Designing a nanobody against a Cro/CI family transcriptional regulator

How can a binder cover exposed leucines while accommodating the lysine, arginine and glutamate side chains around them? Nonpolar groups gain from being buried, whereas charged groups pay for losing water unless they find a partner. This largely helical site on a bacterial Cro/CI family transcriptional regulator presents both demands.

Target sequence: MNEIVRSRLGELLSQRAISKGLGITPQAVNQWFSKSVIPPRFVLQLCELTGWKVIPHEIRPDLYPSTDDGLPETLRGTSHAEQSEV

Starting nanobody: QVQLVESGGGLVQTGGSLRLSCAASGRTSDILEAGWFRQAPGKEREFVSSIFWHGGSTFYANSVKGRFTISRDNAKNTVYLQMNSLKAEDTAVYYCAADSLPSDDDELGDDADYWGQGTQVTVSS

Here is the predicted structure of the unmutated complex.
């Protein structure tokens, strides 16, 4: 994740809140921020913890190349209702 | 801004069960952690249980572990406290509380951002 995203994430959630919310060690969370890398299995959980104020595309665009990737259905910019036949 | 409204309190015999509800309204997407505190007459308010609004990690005071279960229904913006095997010492006013994003360094505590009005639970022998 880039520095802007890391800064926004750190403003939303203290590392202690992330450690508590995800059930992981403070040392592991500290490494995530030091390396600016969130492990793939925690990306969705971390985004969920922020209330989706930080989205998977922002953290791992290599794994979530579209802005809607990994988002819950209620948050996707969906046009499914407009898929009328041509 | 978040409003919290508790319900489900009442009178119950020792060994009985009650389920408390806390309905949240307003900017509920900003809630980080919500939970329950209680205050018995003449005592300080104490932590009972909490849950992360998103992700669902749960926490309990030692005095209620194994008897109380916290859960949430985010579609209804509601947190529940299922209280089983109730004891006389569980008699108190139960308060719903919530902290919002951005998070402080502190856990959900007496300085929570939002509080409900409280609901009375009375356990009689």
């Amino acid at each position: 994740m880039n520095e802007i995203v890391r800064s926004r994430l750190g403003e939303l959630l203290s590392q202690r809140a992330i450690s508590k919310g995800l059930g992981i060690t403070p040392q592991a969370v500290n490494q995530w921020f030091s390396k600016s890398v969130i492990p793939p299995r925690f990306v969705l959980q971390l985004c969920e913890l922020t209330g989706w104020k930080v989205i998977p595309h922002e953290i791992r665009p290599d794994l979530y190349p579209s802005t809607d990737d990994g988002l819950p259905e209620t948050l996707r910019g969906t046009s499914h209702a407009e898929q009328s036949e041509v | 801004q978040v409003q919290l409204v508790e319900s489900g309190g009442g009178l119950v015999q020792t060994g009985g069960s009650l389920r408390l509800s806390c309905a949240a309204s307003g900017r509920t997407s900003d809630i980080l952690e919500a939970g329950w505190f209680r205050q018995a007459p003449g005592k300080e308010r104490e932590f009972v249980s909490s849950i992360f609004w998103h992700g669902g990690s749960t926490f309990y005071a030692n005095s209620v572990k194994g008897r109380f279960t916290i859960s949430r229904d985010n579609a209804k913006n509601t947190v529940y406290l299922q209280m089983n095997s109730l004891k006389a010492e569980d008699t108190a006013v139960y308060y719903c509380a919530a902290d919002s994003l951005p998070s402080d360094d502190d856990e959900l505590g007496d300085d929570a951002d939002y509080w409900g009005q409280g609901t009375q639970v009375t356990v009689s022998s």

Nothing here is measured in a laboratory: every structure and every outcome is computed. Residues are numbered sequentially along each chain, not by an antibody scheme. All mutations are in the nanobody's binding loops, CDR1 to CDR3, and each variant is compared with the current lead, initially the starting design.

Ser29 in CDR1 only grazes the target's Lys53. Does predicted binding get worse or better on changing serine 29 to isoleucine?

Result: Much worse, and serine stays. The variant cannot be placed reliably on the target, so its contacts are unknown. A bulky, branched side chain may crowd this spot or distort the loop.

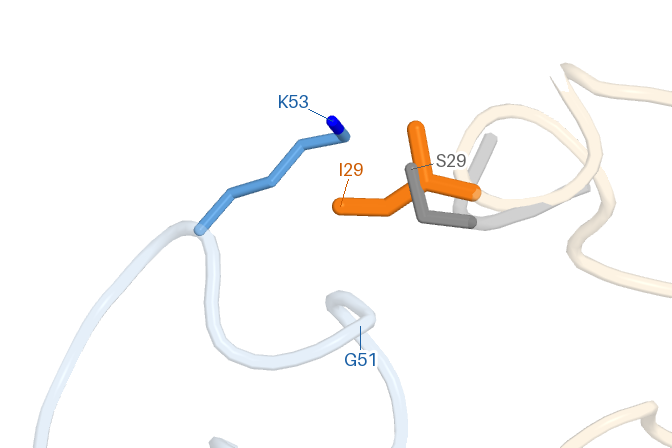
Serine 29 to isoleucine is overlaid on the lead's pose, with the old side chain gray, the new one orange, and target Gly51 and Lys53 blue. Only one of the repeated predictions is pictured each time, with dashes for its possible hydrogen bonds; only those that persist from model to model count as bonds in the text.

In CDR2, Phe52 rests against target Lys20, Gly21 and Leu49, and Phe59 also lies against Lys20. Would phenylalanine 52 to leucine, together with phenylalanine 59 to serine, be expected to raise or lower binding?

Result: Lower it sharply, most likely, so neither is kept. No dependable model of the complex emerges. Losing both rings probably uncovers the hydrocarbon stem of target Lys20, but the blame cannot be divided between the mutations.

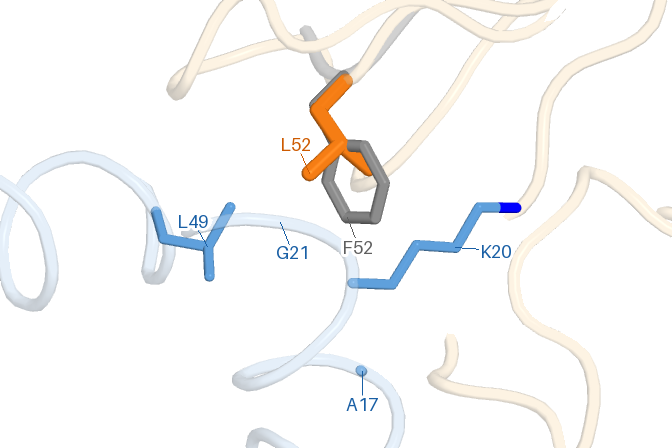
Phenylalanine 52 to leucine is overlaid on the lead's pose near target Lys20, Gly21 and Leu49.

Leu101 in CDR3 touches target Leu13, Thr50 and Lys53. Does leucine 101 to tyrosine favor or disfavor predicted binding?

Result: It favors binding in the model, and this variant becomes the current lead. Tyr101 keeps those contacts, reaches target Leu12, and hydrogen bonds to the backbone of target Leu49 and Gly51. The nanobody's Ser29 also gains a backbone hydrogen bond with target Lys53. Tyrosine plausibly suits the spot because its ring preserves nonpolar packing while its hydroxyl satisfies backbone groups.

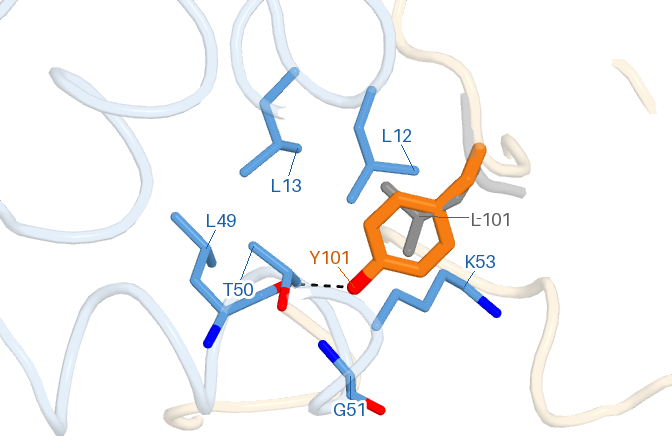
Leucine 101 to tyrosine is shown among target Leu13, Leu49, Thr50, Gly51 and Lys53.

Gly55 in CDR2 just brushes target Glu48, while Pro102 in CDR3 sits against target Leu12. How is predicted binding affected by glycine 55 to valine plus proline 102 to serine?

Result: Very positively, and both mutations are carried forward. Val55 lies against target Glu48 and Leu49, while Ser102 has no consistent partner in this model. The nanobody's Asp106 gains a salt bridge to target Arg16, and its Ser103 loses contact with target Leu12, Leu13 and Ser14. Valine may fill a gap and removing proline may let CDR3 resettle, but neither effect is isolated.

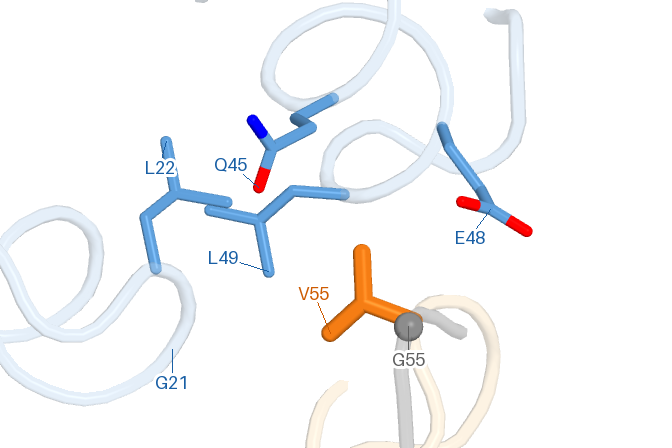
Glycine 55 to valine is shown near target Gln45, Glu48 and Leu49.

Gly109 in CDR3 makes no lasting contact with the target. Is binding predicted to get worse or better with glycine 109 to threonine?

Result: Most likely neither, and the lead is unchanged. Threonine does not engage the target either, which probably explains why the added bulk is tolerated.

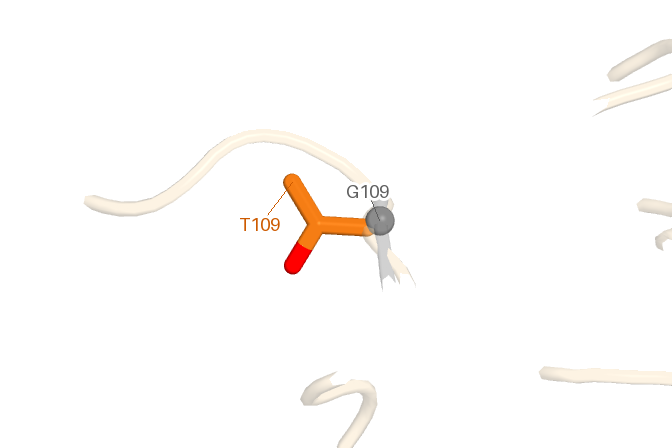
Glycine 109 to threonine is shown, with no target residue near enough to draw.

Phe52 covers target Lys20, Gly21 and Leu49, and its CDR2 neighbor Ser57 hydrogen bonds to the backbone of Gly21. Relative to the current lead, would phenylalanine 52 to tryptophan with serine 57 to valine raise or lower expected binding?

Result: Lower it greatly, by prediction, and both are dropped. The variant has no trustworthy bound arrangement. Tryptophan may be too large, and valine lacks serine's hydroxyl; either or both could be responsible.

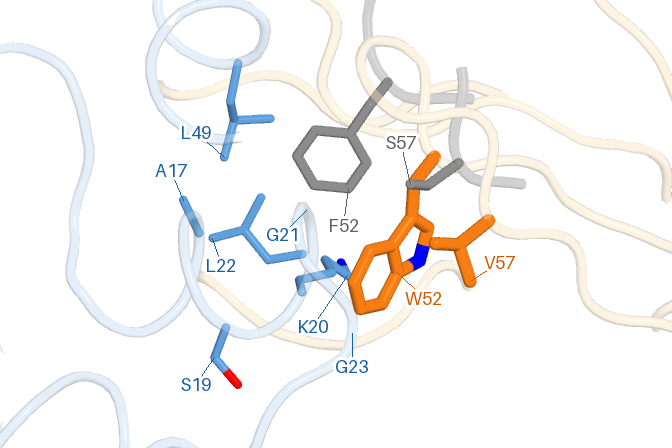
Phenylalanine 52 to tryptophan and serine 57 to valine are shown near target Lys20, Gly21 and Leu49.

The ring of Phe59 lies against the target's positively charged Lys20. Does phenylalanine 59 to glutamate favor or disfavor modelled binding?

Result: It is predicted to disfavor binding, so phenylalanine stays. Glu59 does form a salt bridge with Lys20, and the nanobody's Ser57 now presses against target Gly21. An exposed ion pair competes with water, however, and it probably repays less here than a ring laid along the lysine's methylene groups.

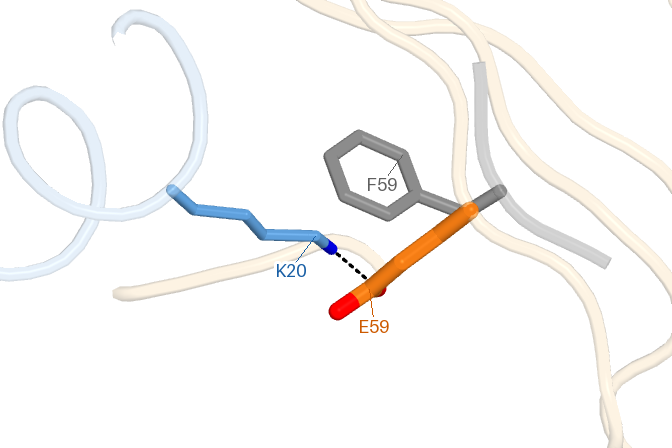
Phenylalanine 59 to glutamate is shown beside target Lys20.

Ser57 is hydrogen bonded to the target backbone at Gly21. How does serine 57 to glutamine affect computed binding?

Result: Negatively, and the lead stands. Gln57 only skims target Lys20 and Gly21, and the hydrogen bond is gone. Glutamine can donate such bonds too, but its longer chain probably puts the donor in an unsuitable place.

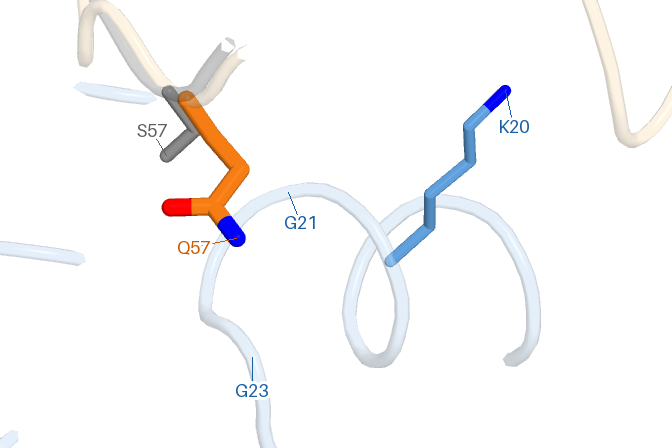
Serine 57 to glutamine is shown with target Lys20, Gly21 and Gly23.

Asp106 in CDR3 hydrogen bonds to target Ser14 and lies against target Arg16, forming a salt bridge with it. Does aspartate 106 to glutamate make predicted binding worse or better?

Result: Most likely neither, so aspartate is retained. Glu106 still touches both residues without those polar bonds, while the nanobody's Glu107 picks up a salt bridge to Arg16. One acid appears to stand in for its neighbor.

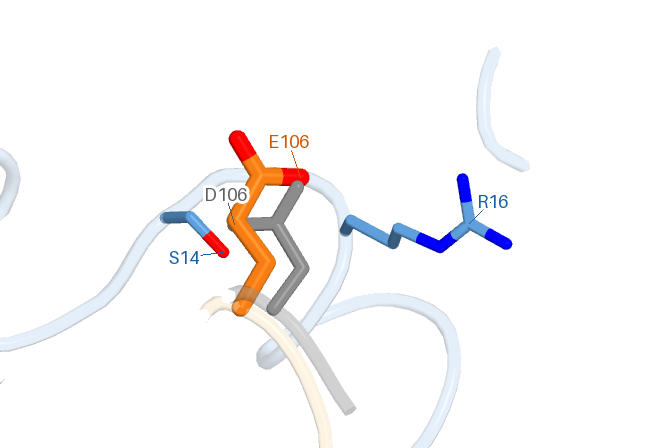
Aspartate 106 to glutamate is shown beside target Ser14 and Arg16.

Leu32 in CDR1 rests on target Leu13, and Glu107 in the lead makes only glancing contact with target Arg16 and Lys20. Would leucine 32 to valine with glutamate 107 to tyrosine be expected to raise or lower binding?

Result: Lower it a great deal, most likely, and the pair is discarded. The complex is too uncertain for its contacts to be read. Valine may fall short of Leu13, and tyrosine removes a negative charge near basic target residues, but this variant cannot separate the two.

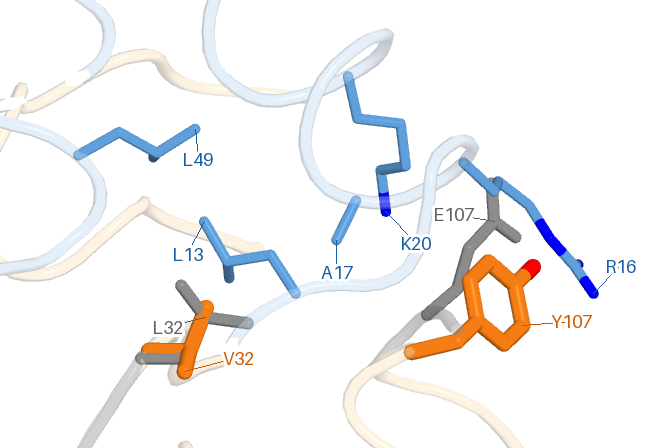
Glutamate 107 to tyrosine and leucine 32 to valine are shown near target Leu13, Arg16 and Lys20.

His54 in CDR2 lies against target Glu48 and Gly51, where a helix gives way to a loop. Is histidine 54 to tyrosine predicted to favor or disfavor binding?

Result: It favors binding in the model and joins the current lead. Tyr54 touches the same residues, so the contacts alone do not explain the gain. Its larger ring may simply cover the helix end more fully.

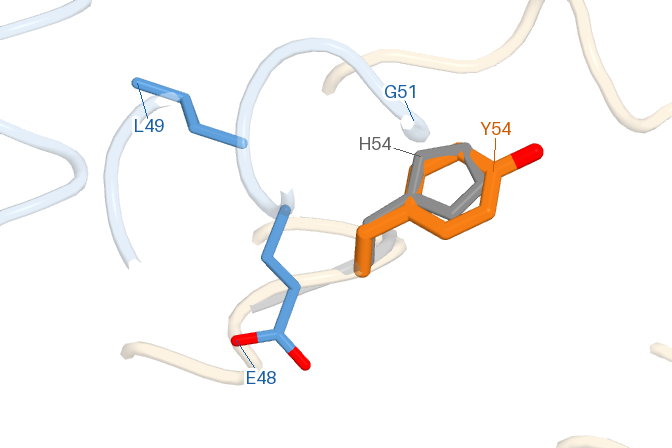
Histidine 54 to tyrosine is shown with target Glu48, Leu49 and Gly51.

In this lead, Glu107 leans against target Lys20. How is predicted binding affected by glutamate 107 to aspartate?

Result: It isn't, really, and glutamate remains. Asp107 forms salt bridges with target Arg16 and Lys20 without any evident benefit. The cost of stripping water from the charges may offset their attraction.

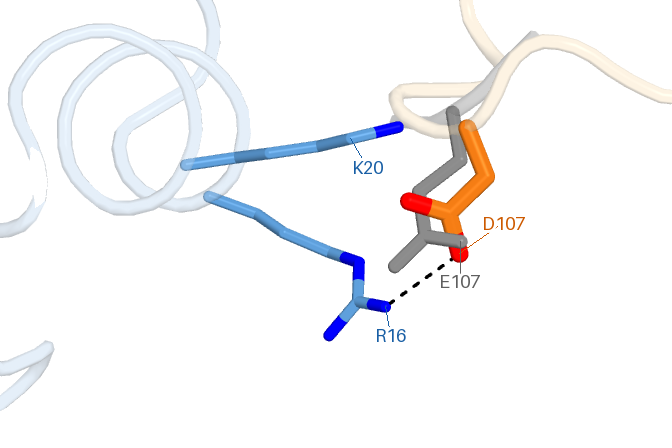
Glutamate 107 to aspartate is shown with target Arg16 and Lys20.

Leu32 makes a nonpolar contact with target Leu13. Does modelled binding get worse or better on changing leucine 32 to isoleucine, its isomer?

Result: Much worse, so leucine stays. Ile32 still touches Leu13, but the nanobody's Ser102 loses a backbone-to-backbone hydrogen bond that it makes with target Leu12 in the current lead. Branching closer to the main chain may disturb the neighboring CDR3, although the contacts only partly explain so large a drop.

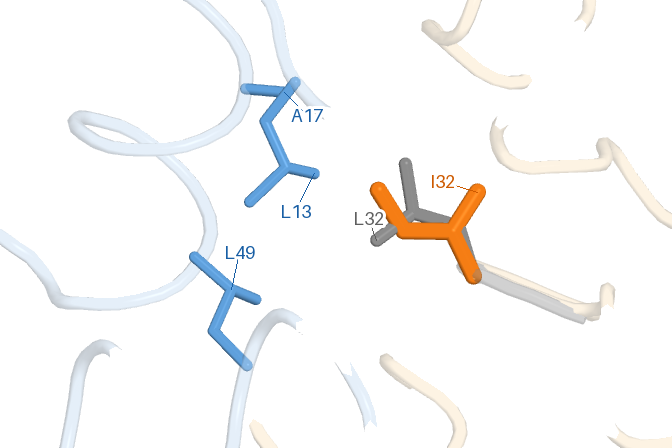
Leucine 32 to isoleucine is shown near target Leu13, Ala17 and Leu49.

Asp104 in CDR3 has no regular partner on the target. Would the charge reversal aspartate 104 to lysine be expected to raise or lower binding?

Result: Neither; predicted binding is about the same, and the mutation is not adopted. Lys104 also finds no partner, suggesting that this position is too far from the target for its charge to matter.

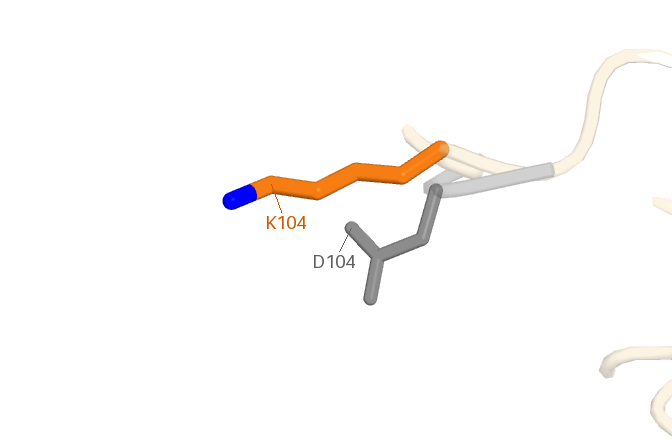
Aspartate 104 to lysine is shown, with no target residue close enough to appear.

Ser100, next to Tyr101 in CDR3, does not consistently touch the target. Does serine 100 to leucine favor or disfavor computed binding?

Result: It does neither, and the lead is kept. Leu100 makes no stable contact, although the nanobody's Ser103 now meets target Glu11. Extra nonpolar surface presumably earns little unless it is buried against the target.

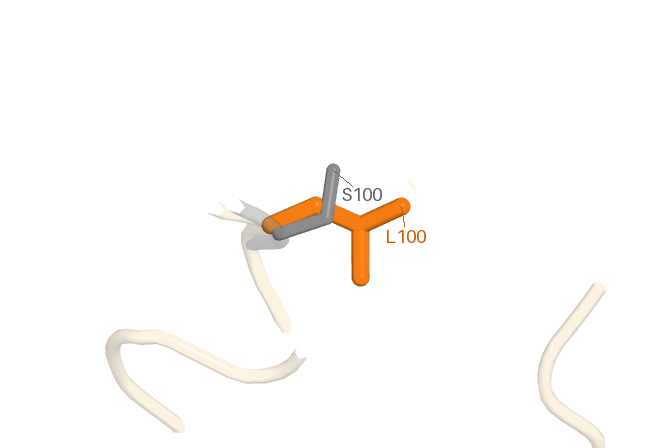
Serine 100 to leucine is shown, with no target residue within drawing range.

Leu32 sits on target Leu13, while Tyr101 nestles against target Leu13, Leu49, Thr50 and Lys53 and bonds to the backbone of Leu49 and Gly51. How is expected binding affected by leucine 32 to tryptophan with tyrosine 101 to alanine?

Result: Very negatively, and neither is kept. No convincing complex is predicted. Alanine gives up both ring and hydroxyl, and tryptophan may overcrowd position 32 instead of filling the vacancy, though their separate costs are unknown.

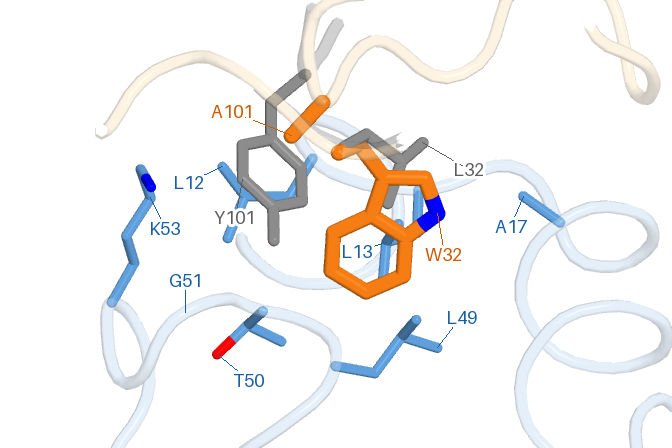
Tyrosine 101 to alanine and leucine 32 to tryptophan are overlaid on the lead's pose near target Leu13, Leu49, Thr50 and Lys53.

Val55 contacts target Glu48 and Leu49, and Tyr101 spans target Leu13 and the helix end around Thr50. Is binding predicted to get worse or better with valine 55 to glycine and tyrosine 101 to leucine, which restore the starting residues?

Result: Much worse, so the lead holds. Gly55 scarcely reaches Glu48, and Leu101 touches target Leu13, Thr50 and Lys53 without tyrosine's hydrogen bonds. The nanobody's Ser29 loses its bond to Lys53, while its Asp30 gains a salt bridge there and its Leu32 reaches target Leu49. Those gains apparently cannot compensate. The outcome supports Val55 and Tyr101 as a pair without isolating valine's share.

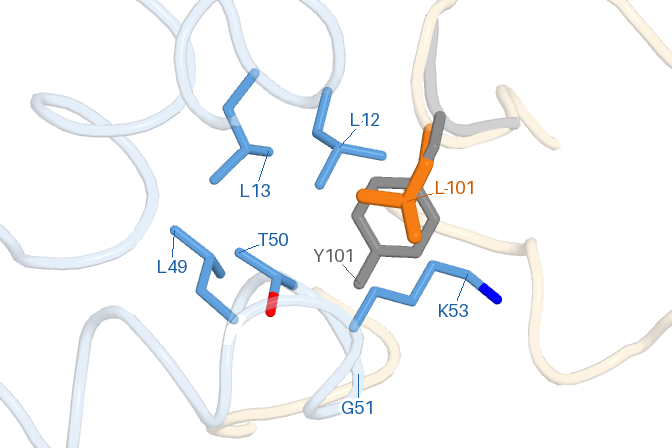
Tyrosine 101 to leucine is shown among target Leu13, Leu49, Thr50, Gly51 and Lys53.

Tyr54 covers target Glu48 and Gly51, and Phe59 rests on target Lys20. Would tyrosine 54 to threonine with phenylalanine 59 to glutamate raise or lower predicted binding?

Result: Lower it, most likely, and both rings stay. Thr54 touches Glu48 and hydrogen bonds to its backbone but loses Gly51, while Glu59 forms a salt bridge with Lys20. The nanobody's Ser57 also settles against target Gly21, and its Ser103 gains a backbone-to-backbone bond with target Glu11. Since Glu59 alone is unfavorable in an earlier lead, threonine's own effect remains uncertain.

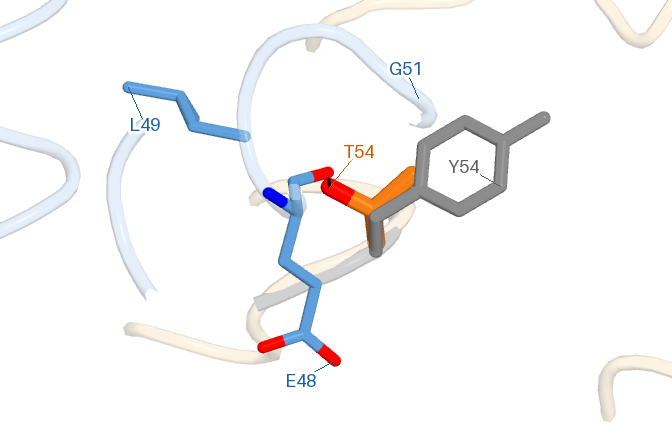
Tyrosine 54 to threonine is shown with target Glu48, Leu49 and Gly51.

The best design overall carries histidine 54 to tyrosine, glycine 55 to valine, leucine 101 to tyrosine and proline 102 to serine. It is predicted to bind far better than the start, with a confidently modelled interface.

Final nanobody: QVQLVESGGGLVQTGGSLRLSCAASGRTSDILEAGWFRQAPGKEREFVSSIFWYVGSTFYANSVKGRFTISRDNAKNTVYLQMNSLKAEDTAVYYCAADSYSSDDDELGDDADYWGQGTQVTVSS

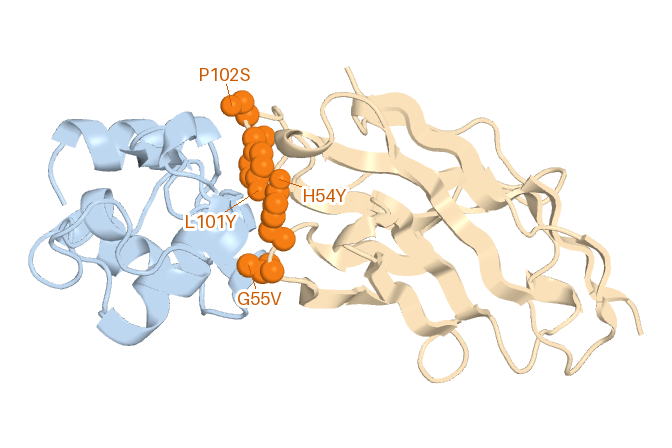
The whole final complex is shown with the target pale blue, the nanobody pale orange, and side chains that differ from the start as orange spheres.

The predictions favor a binder that fits closely over target Leu13 and Leu49 and bonds to nearby backbone. Tyrosine at nanobody position 101 does both, and position 32 prefers leucine even to its isomer. In CDR2, the favored arrangement has Tyr54 and a compact nonpolar Val55 against target Glu48, phenylalanines at 52 and 59 along target Lys20, and a small hydroxyl at 57 for the backbone of target Gly21. In the final model, Ser102 bonds to the backbone of target Glu11 and Leu12, and the nanobody's Glu33, Asp106 and Glu107 face the target's basic Arg16 and Lys20 region. Either acid serves at 106 or 107, while the evidence for positions 52, 55 and 102 comes only from paired mutations.

The predictions argue against isoleucine at nanobody positions 29 or 32, a long side chain at 57, and trading the ring at 59 for a salt bridge. They show little to gain from the changes tried at 100, 104 and 109, which lack steady contact with the target.